Interviewer: The target is the B5 domain of the phenylalanine--tRNA ligase beta subunit from Nitrobacter winogradskyi: PEDRVIDFPLSEIKRLAAIDVPLVEVRRILGHLGFMVAGSGPVVKVAIPTWRTDVQGKADLVEEIVRIVGVDKVPM

The starting binder is a 116-residue nanobody: EVKLVESGGGLVQPGGSLRLSCAASGSGVTIEIMGWYRQTPGKQRDLVADISIGGSIAYGDSVKGRFTISRDNTKNTVYLQMNSLKPEDTAVYYCYGLSRYDRFYWGQGTQVTVSS

Predicted structure:
Amino acid sequence: PEDRVIDFPLSEIKRLAAIDVPLVEVRRILGHLGFMVAGSGPVVKVAIPTWRTDVQGKADLVEEIVRIVGVDKVPM
Amino acid sequence: EVKLVESGGGLVQPGGSLRLSCAASGSGVTIEIMGWYRQTPGKQRDLVADISIGGSIAYGDSVKGRFTISRDNTKNTVYLQMNSLKPEDTAVYYCYGLSRYDRFYWGQGTQVTVSS
Repeated sequence: PEDRVIDFPLSEIKRLAAIDVPLVEVRRILGHLGFMVAGSGPVVKVAIPTWRTDVQGKADLVEEIVRIVGVDKVPM
Repeated sequence: EVKLVESGGGLVQPGGSLRLSCAASGSGVTIEIMGWYRQTPGKQRDLVADISIGGSIAYGDSVKGRFTISRDNTKNTVYLQMNSLKPEDTAVYYCYGLSRYDRFYWGQGTQVTVSS
């Protein structure tokens, strides 16, 4: 089995989660979580590791990103 | 079946230059995006650069201005010119490719060491 690759429009992060995340941060976050990101346009390709059967689409990727960003932005 | 074959790594002094090549062979498959990631000892892997078949380029922030990526679409080959090398550029450099059929391919990696 091979990693599944999906198209990920970067605008989905703002559409679904109302935050702006620069591509550099998207790559850093997803890379830490085991995803591979390729491309530099408004739509990038994301390879989803075969063991992440819980990640099916764009919304799941946004949730992964928001979880990391949200932790970093929690005010105290 | 696509194979990515890297060449050009090695040992170089700070301020020096190296040129990496990566050829996709054994295939008639169009490779949409080609590029390089690097794995630094003890650190996360980083985007170095990638380039689409149409010429769109991304560089990692730490290499912008010092490295230049290019490709020859007729040979399915990507080149990375690395200038003004610093010790922090020491890493294993992995070529990668994404085919038009959404398949990722990785090279075996080539060591670049920047040290006096």

How does it sit on the target?

Designer: It has no reliably predicted position, so its contacts are unknown. Every structure and binding outcome here is computed rather than measured. Numbering is sequential along each chain, with no antibody scheme.

Interviewer: Call the best binder so far the parent. Does the variant with D50N in CDR2 and F104V in CDR3 outperform it?

Designer: No, it is predicted to underperform. No clear pose emerges to explain why.

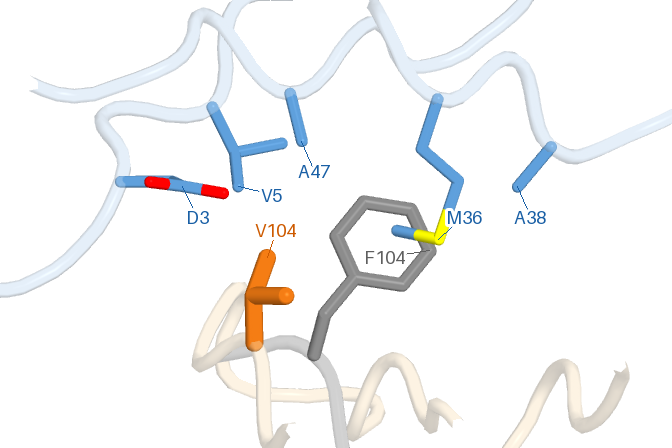
F104V near target Val5 and Met36, with the old side chain gray, the new orange and target residues blue. Only one of the repeated predictions is pictured each time, with dashes for its possible hydrogen bonds; only those that persist from model to model count as bonds in the text.

Interviewer: How do you rate I57L in CDR2 with F104Y?

Designer: Harmful, the predictions suggest. One substitution reshapes a hydrophobic side chain and the other adds a hydroxyl, but placement stays uncertain.

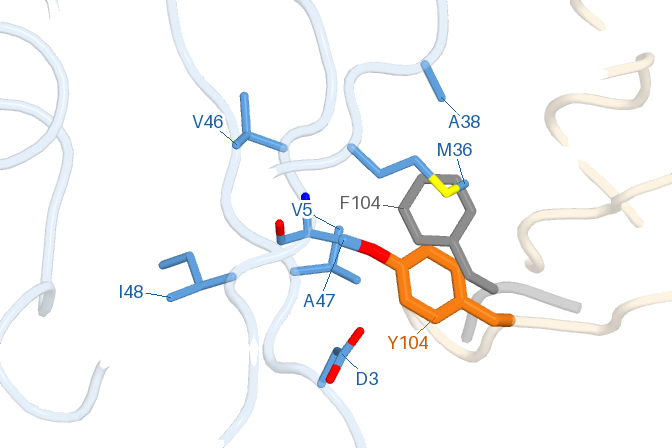
F104Y near target Val5, Met36 and Ala47.

Interviewer: Suppose D50N is paired with F104L. What happens?

Designer: Predicted binding weakens, again without a settled pose. Both D50N variants also change binder Phe104, so the blame can't be assigned.

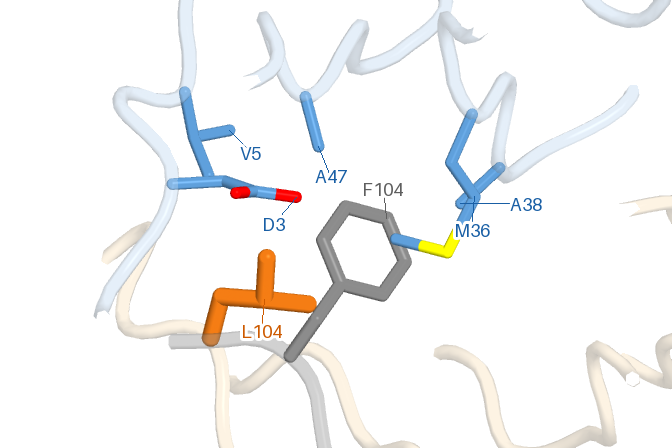
F104L near target Val5, Met36 and Ala38.

Interviewer: Does D50E with F104M gain affinity?

Designer: No, predicted affinity is about unchanged, so the parent stays. A pose does appear: binder Glu50 forms a salt bridge with target Arg27 and a hydrogen bond to the target's Gly39 backbone, while binder Met104 rests against target Met36.

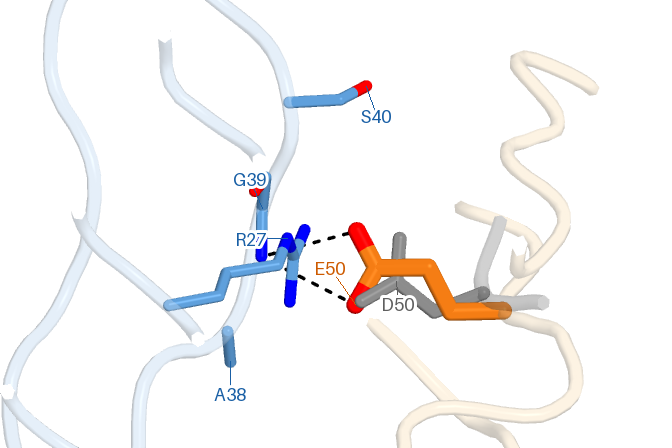
D50E near target Arg27 and Gly39.

Interviewer: Is D50Q with R103H in CDR3 an improvement or a regression?

Designer: A predicted regression. Both substitutions give up charged side chains, but there are no dependable contacts to interpret.

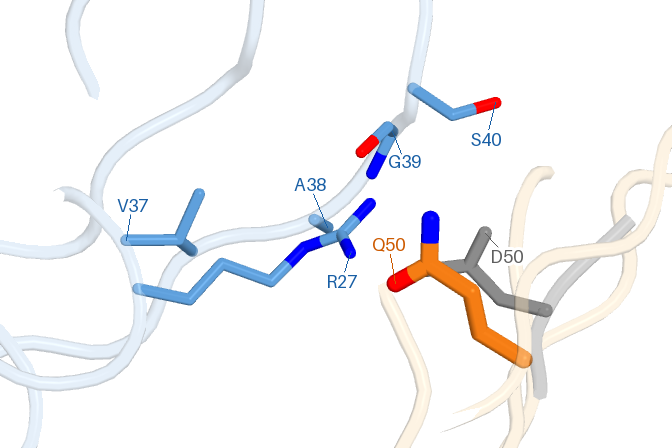
D50Q near target Arg27, Gly39 and Ser40.

Interviewer: Does E32T in CDR1 with R100N in CDR3 beat the parent?

Designer: Yes, it is predicted to bind better and becomes the parent, now with a defined pose. Neither new residue touches the target consistently, so any benefit is presumably indirect, perhaps through loop shape.

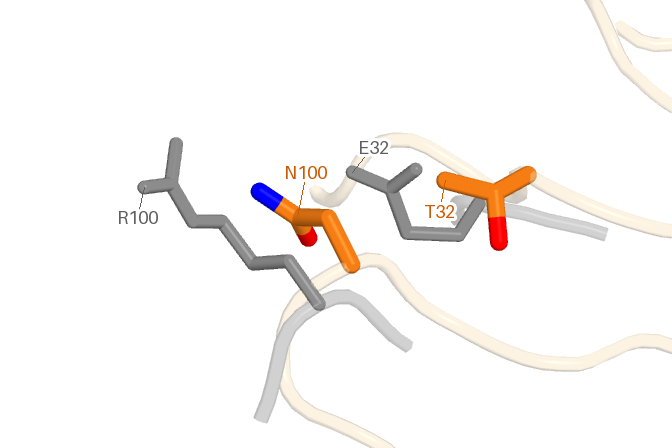
E32T and R100N, with no target residue close enough to draw.

Interviewer: Now binder Ile33 lies against target Ala38, and binder Leu98 against target Lys45. Binder Asp50 forms a salt bridge with target Arg27 and hydrogen-bonds to the target's Gly39 backbone. Rate I33R, D50T and L98F together.

Designer: Very harmful, by prediction, and the pose becomes uncertain. Losing the acid or crowding the hydrophobic contacts could be responsible.

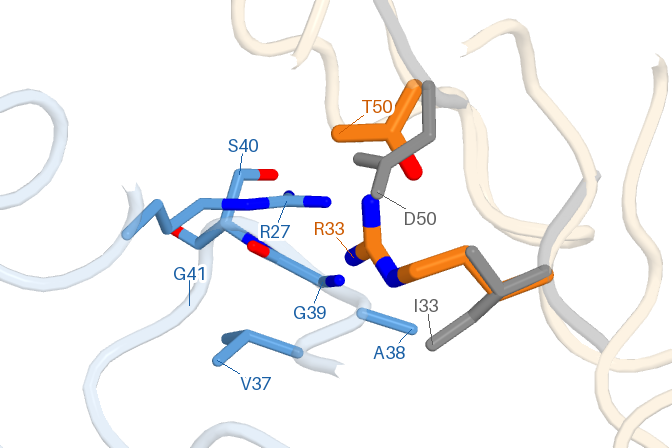
D50T and I33R laid onto the parent's pose, near target Arg27 and Ala38.

Interviewer: Binder Tyr59 grazes target Val24, and binder Phe104 nestles among target Val5, Met36, Ala38 and Ala47. What if D50L, Y59L and F104W are introduced?

Designer: Expected binding falls sharply, with no reliable placement. Leucine cannot reproduce binder Asp50's polar contacts, and tryptophan may fit poorly.

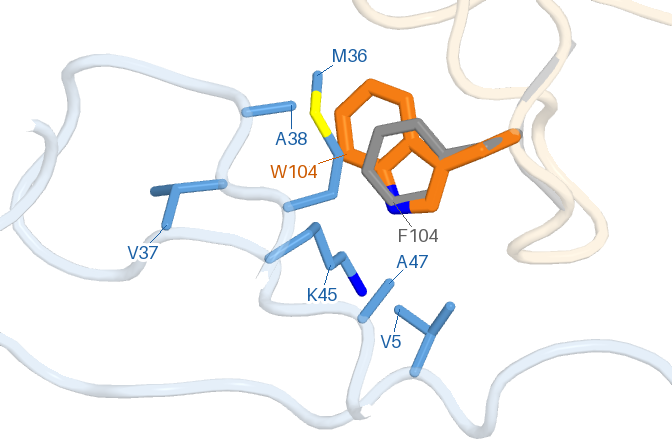
F104W laid onto the parent's pose, near target Val5, Met36 and Ala47.

Interviewer: Binder Asp102 touches target Val5 and pairs with target Lys45, but sits near the like charge of target Asp7. Does D102Q with L98V raise affinity?

Designer: No, computed affinity is about level, and neither is kept. Binder Gln102 hydrogen-bonds to target Asp7 and Lys45, and binder Ser56 to target Ser40, while binder Val98 only brushes target Ala38 and Lys45. The new bonds and relieved repulsion may offset the lost salt bridge and looser packing.

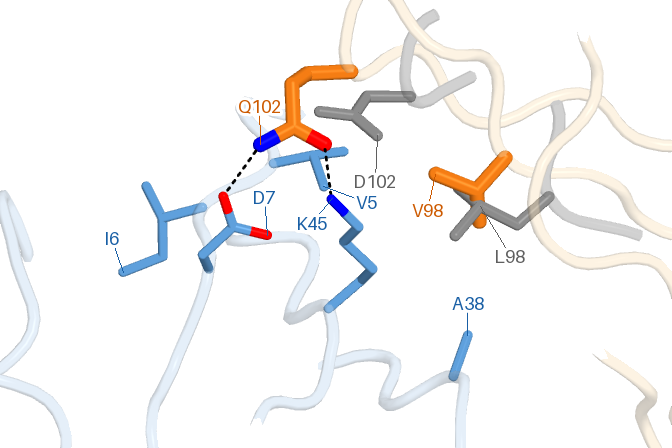
D102Q and L98V near target Val5, Asp7 and Lys45.

Interviewer: Y59L and D102P alter the light contact with target Val24 and the salt bridge to target Lys45. Forward or backward?

Designer: Backward in modelled binding, with no clear pose. Proline removes the charge and constrains the backbone, which may distort CDR3.

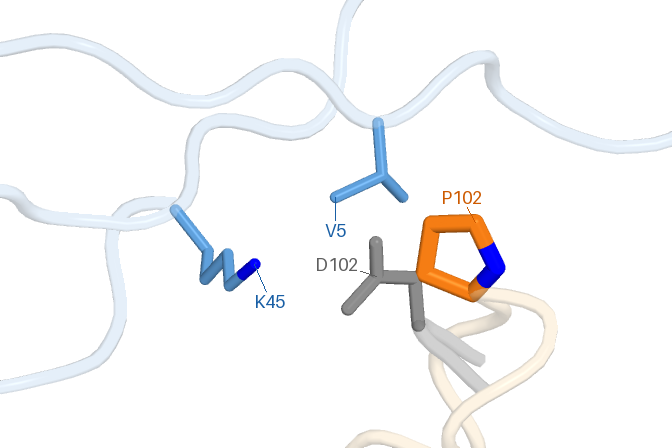
D102P near target Val5 and Lys45.

Interviewer: Binder Thr30 and Thr32 lack steady contacts, while binder Ile57's backbone hydrogen-bonds to target Ser40. Do T30I, T32S and I57A outperform the parent?

Designer: No, the variant is predicted to underperform, and its placement is unclear. Alanine could keep a backbone bond, so the contacts don't explain this.

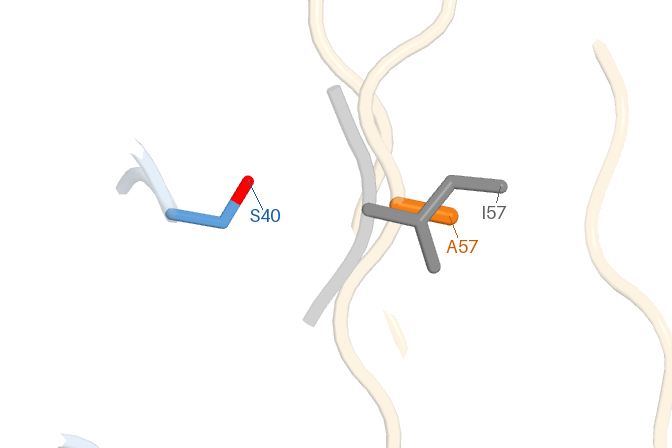
I57A near target Ser40.

Interviewer: Binder Tyr96 hydrogen-bonds to target Arg27 and leans on target Met36. How does Y96K rate, together with I57G and D102Y?

Designer: Strongly harmful to predicted binding, leaving no trustworthy pose. Lysine may repel target Arg27, glycine may loosen CDR2, and tyrosine cannot keep the salt bridge to target Lys45.

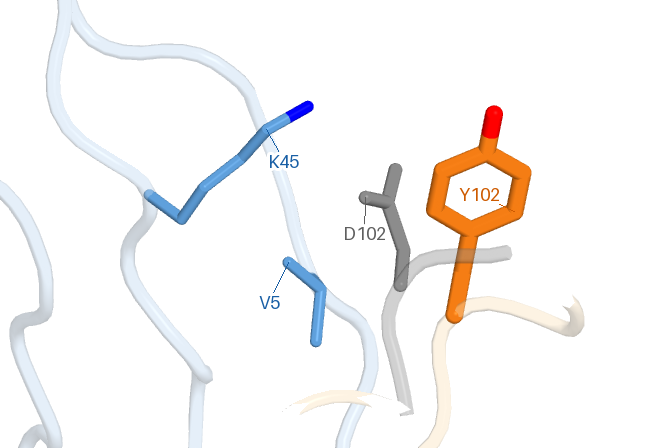
D102Y laid onto the parent's pose, near target Val5 and Lys45.

Interviewer: Binder Arg103 forms a salt bridge with target Glu2. Suppose R103Y comes with Y96M and F104M, which replace the rings against target Met36?

Designer: Little change is predicted, so the parent stays. Binder Met96 and Tyr103 only skim the target, and binder Tyr37 loses its hydrogen bond to target Arg27. Packing may compensate: binder Met104 meets target Met36 and Ala47, and binder Arg45 now reaches that methionine too.

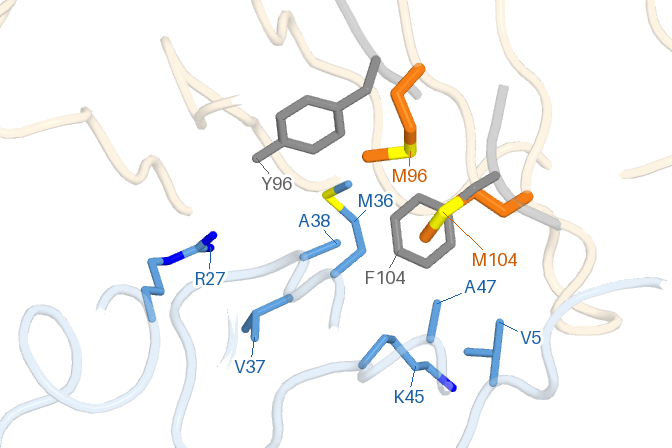
F104M and Y96M near target Met36, Ala38 and Ala47.

Interviewer: Is affinity gained with Y59W, D102L and F104L, at positions facing target Val24, Lys45 and Met36 respectively?

Designer: No, predicted affinity drops greatly, and the pose is unresolved. Leucine at binder position 102 offers the nearby target charges no polar partner, which may contribute.

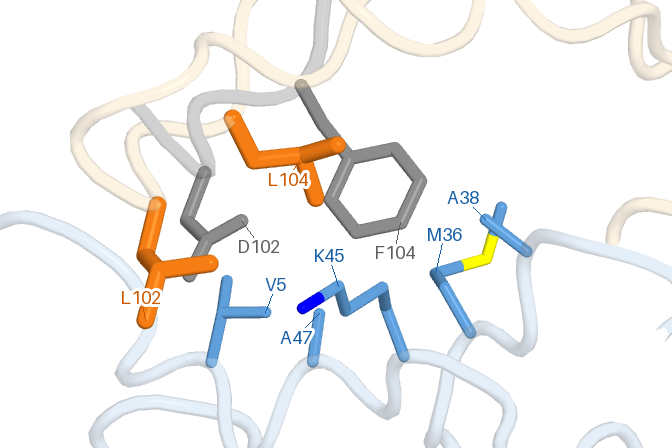
F104L and D102L near target Val5, Met36 and Lys45.

Interviewer: Take L98V and D102Q again, adding F104A, which removes the ring from the target's hydrophobic patch around Met36. Improvement or regression?

Designer: A predicted improvement, and all three carry forward. Backbone-to-backbone hydrogen bonds join binder Ala104 to target Asp3 and binder Gln102 to target Val5. The glutamine also bonds to target Asp7 and Lys45. Binder Val98 packs against target Val5 and Lys45, binder Tyr96 against target Ala38, and binder Tyr105 against target Glu2. Binder Tyr37 and Asp50 lose their bonds to target Arg27.

Since L98V with D102Q was neutral, F104A appears to make the difference in this background. Its small side chain may let CDR3 lie along the target's strand.

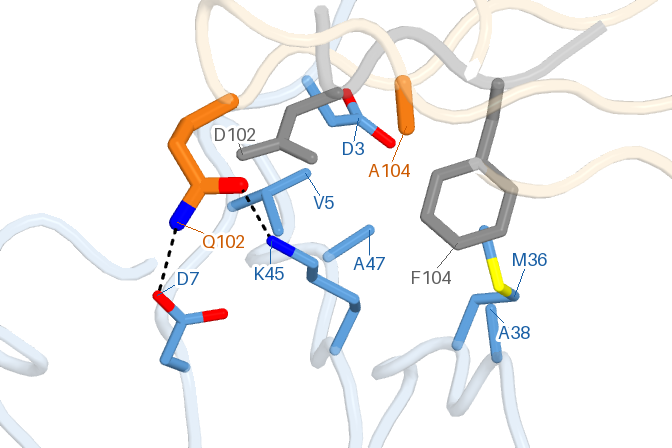
F104A and D102Q near target Asp3, Val5, Asp7 and Lys45.

Interviewer: Binder Ser56 has no steady contact here, and binder Tyr105 rests on target Glu2. Does S56T with Y105N outperform this parent?

Designer: Yes, in the predictions, and both are kept. Binder Asn105 adds a hydrogen bond to target Glu2 while still packing there, although binder Arg103 loses its salt bridge to that glutamate. Binder Thr56 just reaches target Ser40. The amide may suit the acid, but the substitutions aren't separated.

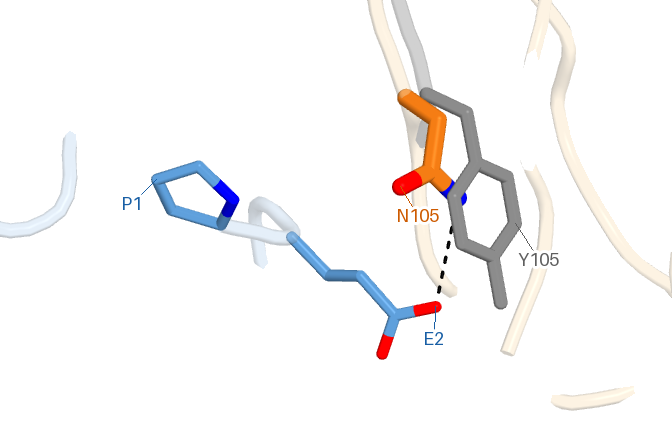
Y105N near target Pro1 and Glu2.

Interviewer: Binder Asp50 still bonds to the target's Gly39 backbone, and binder Tyr96 covers target Met36 and Ala38. Rate D50Q with Y96P.

Designer: Severely harmful to modelled binding, with no dependable pose. Proline removes the aromatic ring and may disturb the base of CDR3, while glutamine may not preserve the hydrogen bond.

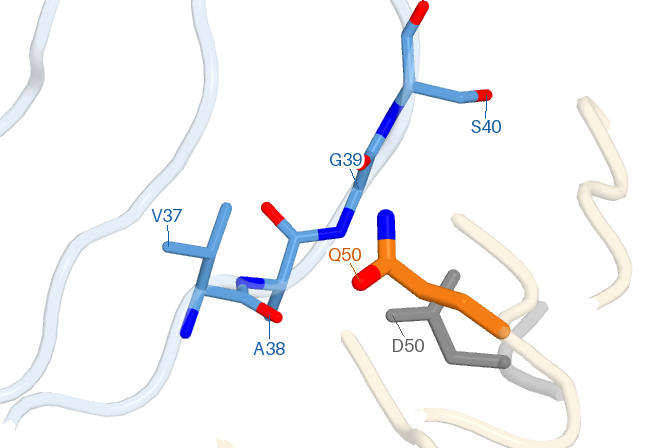
D50Q laid onto the parent's pose, near target Gly39 and Ser40.

Interviewer: Which design is best overall?

Designer: The one carrying E32T, S56T, L98V, R100N, D102Q, F104A and Y105N: EVKLVESGGGLVQPGGSLRLSCAASGSGVTITIMGWYRQTPGKQRDLVADISIGGTIAYGDSVKGRFTISRDNTKNTVYLQMNSLKPEDTAVYYCYGVSNYQRANWGQGTQVTVSS

Its predicted binding is far better than the start's, with moderate confidence in the interface.

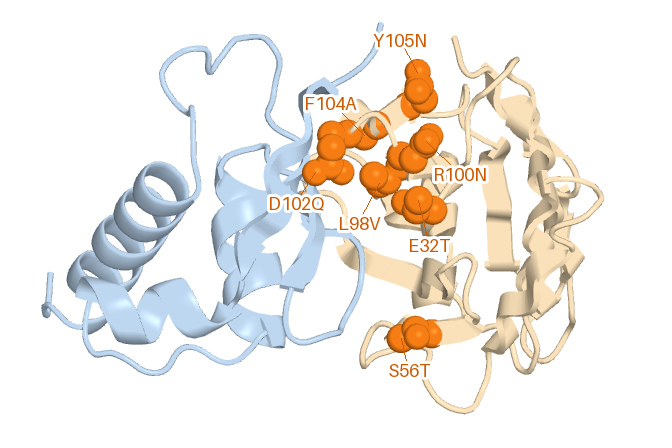
The final complex, target pale blue and binder pale orange, with side chains that differ from the start as orange spheres.

Interviewer: What does this target want from a binder?

Designer: The predictions favor a CDR3 whose backbone pairs with the target strand at Asp3 and Val5. On the binder, that goes with a small alanine at 104, a neutral glutamine at 102 between target Asp7 and Lys45, and Arg103 and a polar Asn105 beside target Glu2.

They also favor hydrophobic packing from binder Ile33, Tyr96 and Val98 across target Val5, Met36, Ala38 and Lys45, and an acid at binder position 50 near target Gly39. The framework takes part too: binder Tyr37 and Trp106 lie against target Met36, while binder Gln44 and Leu47 meet the target's helix.

They disfavor variants with an uncharged residue at binder position 50, lysine or proline at 96, or proline, leucine or tyrosine at 102. At 104, methionine is tolerated, whereas valine, leucine, tyrosine and tryptophan appear only in variants predicted to be weaker. All of these came with other substitutions, so each warning is an inference.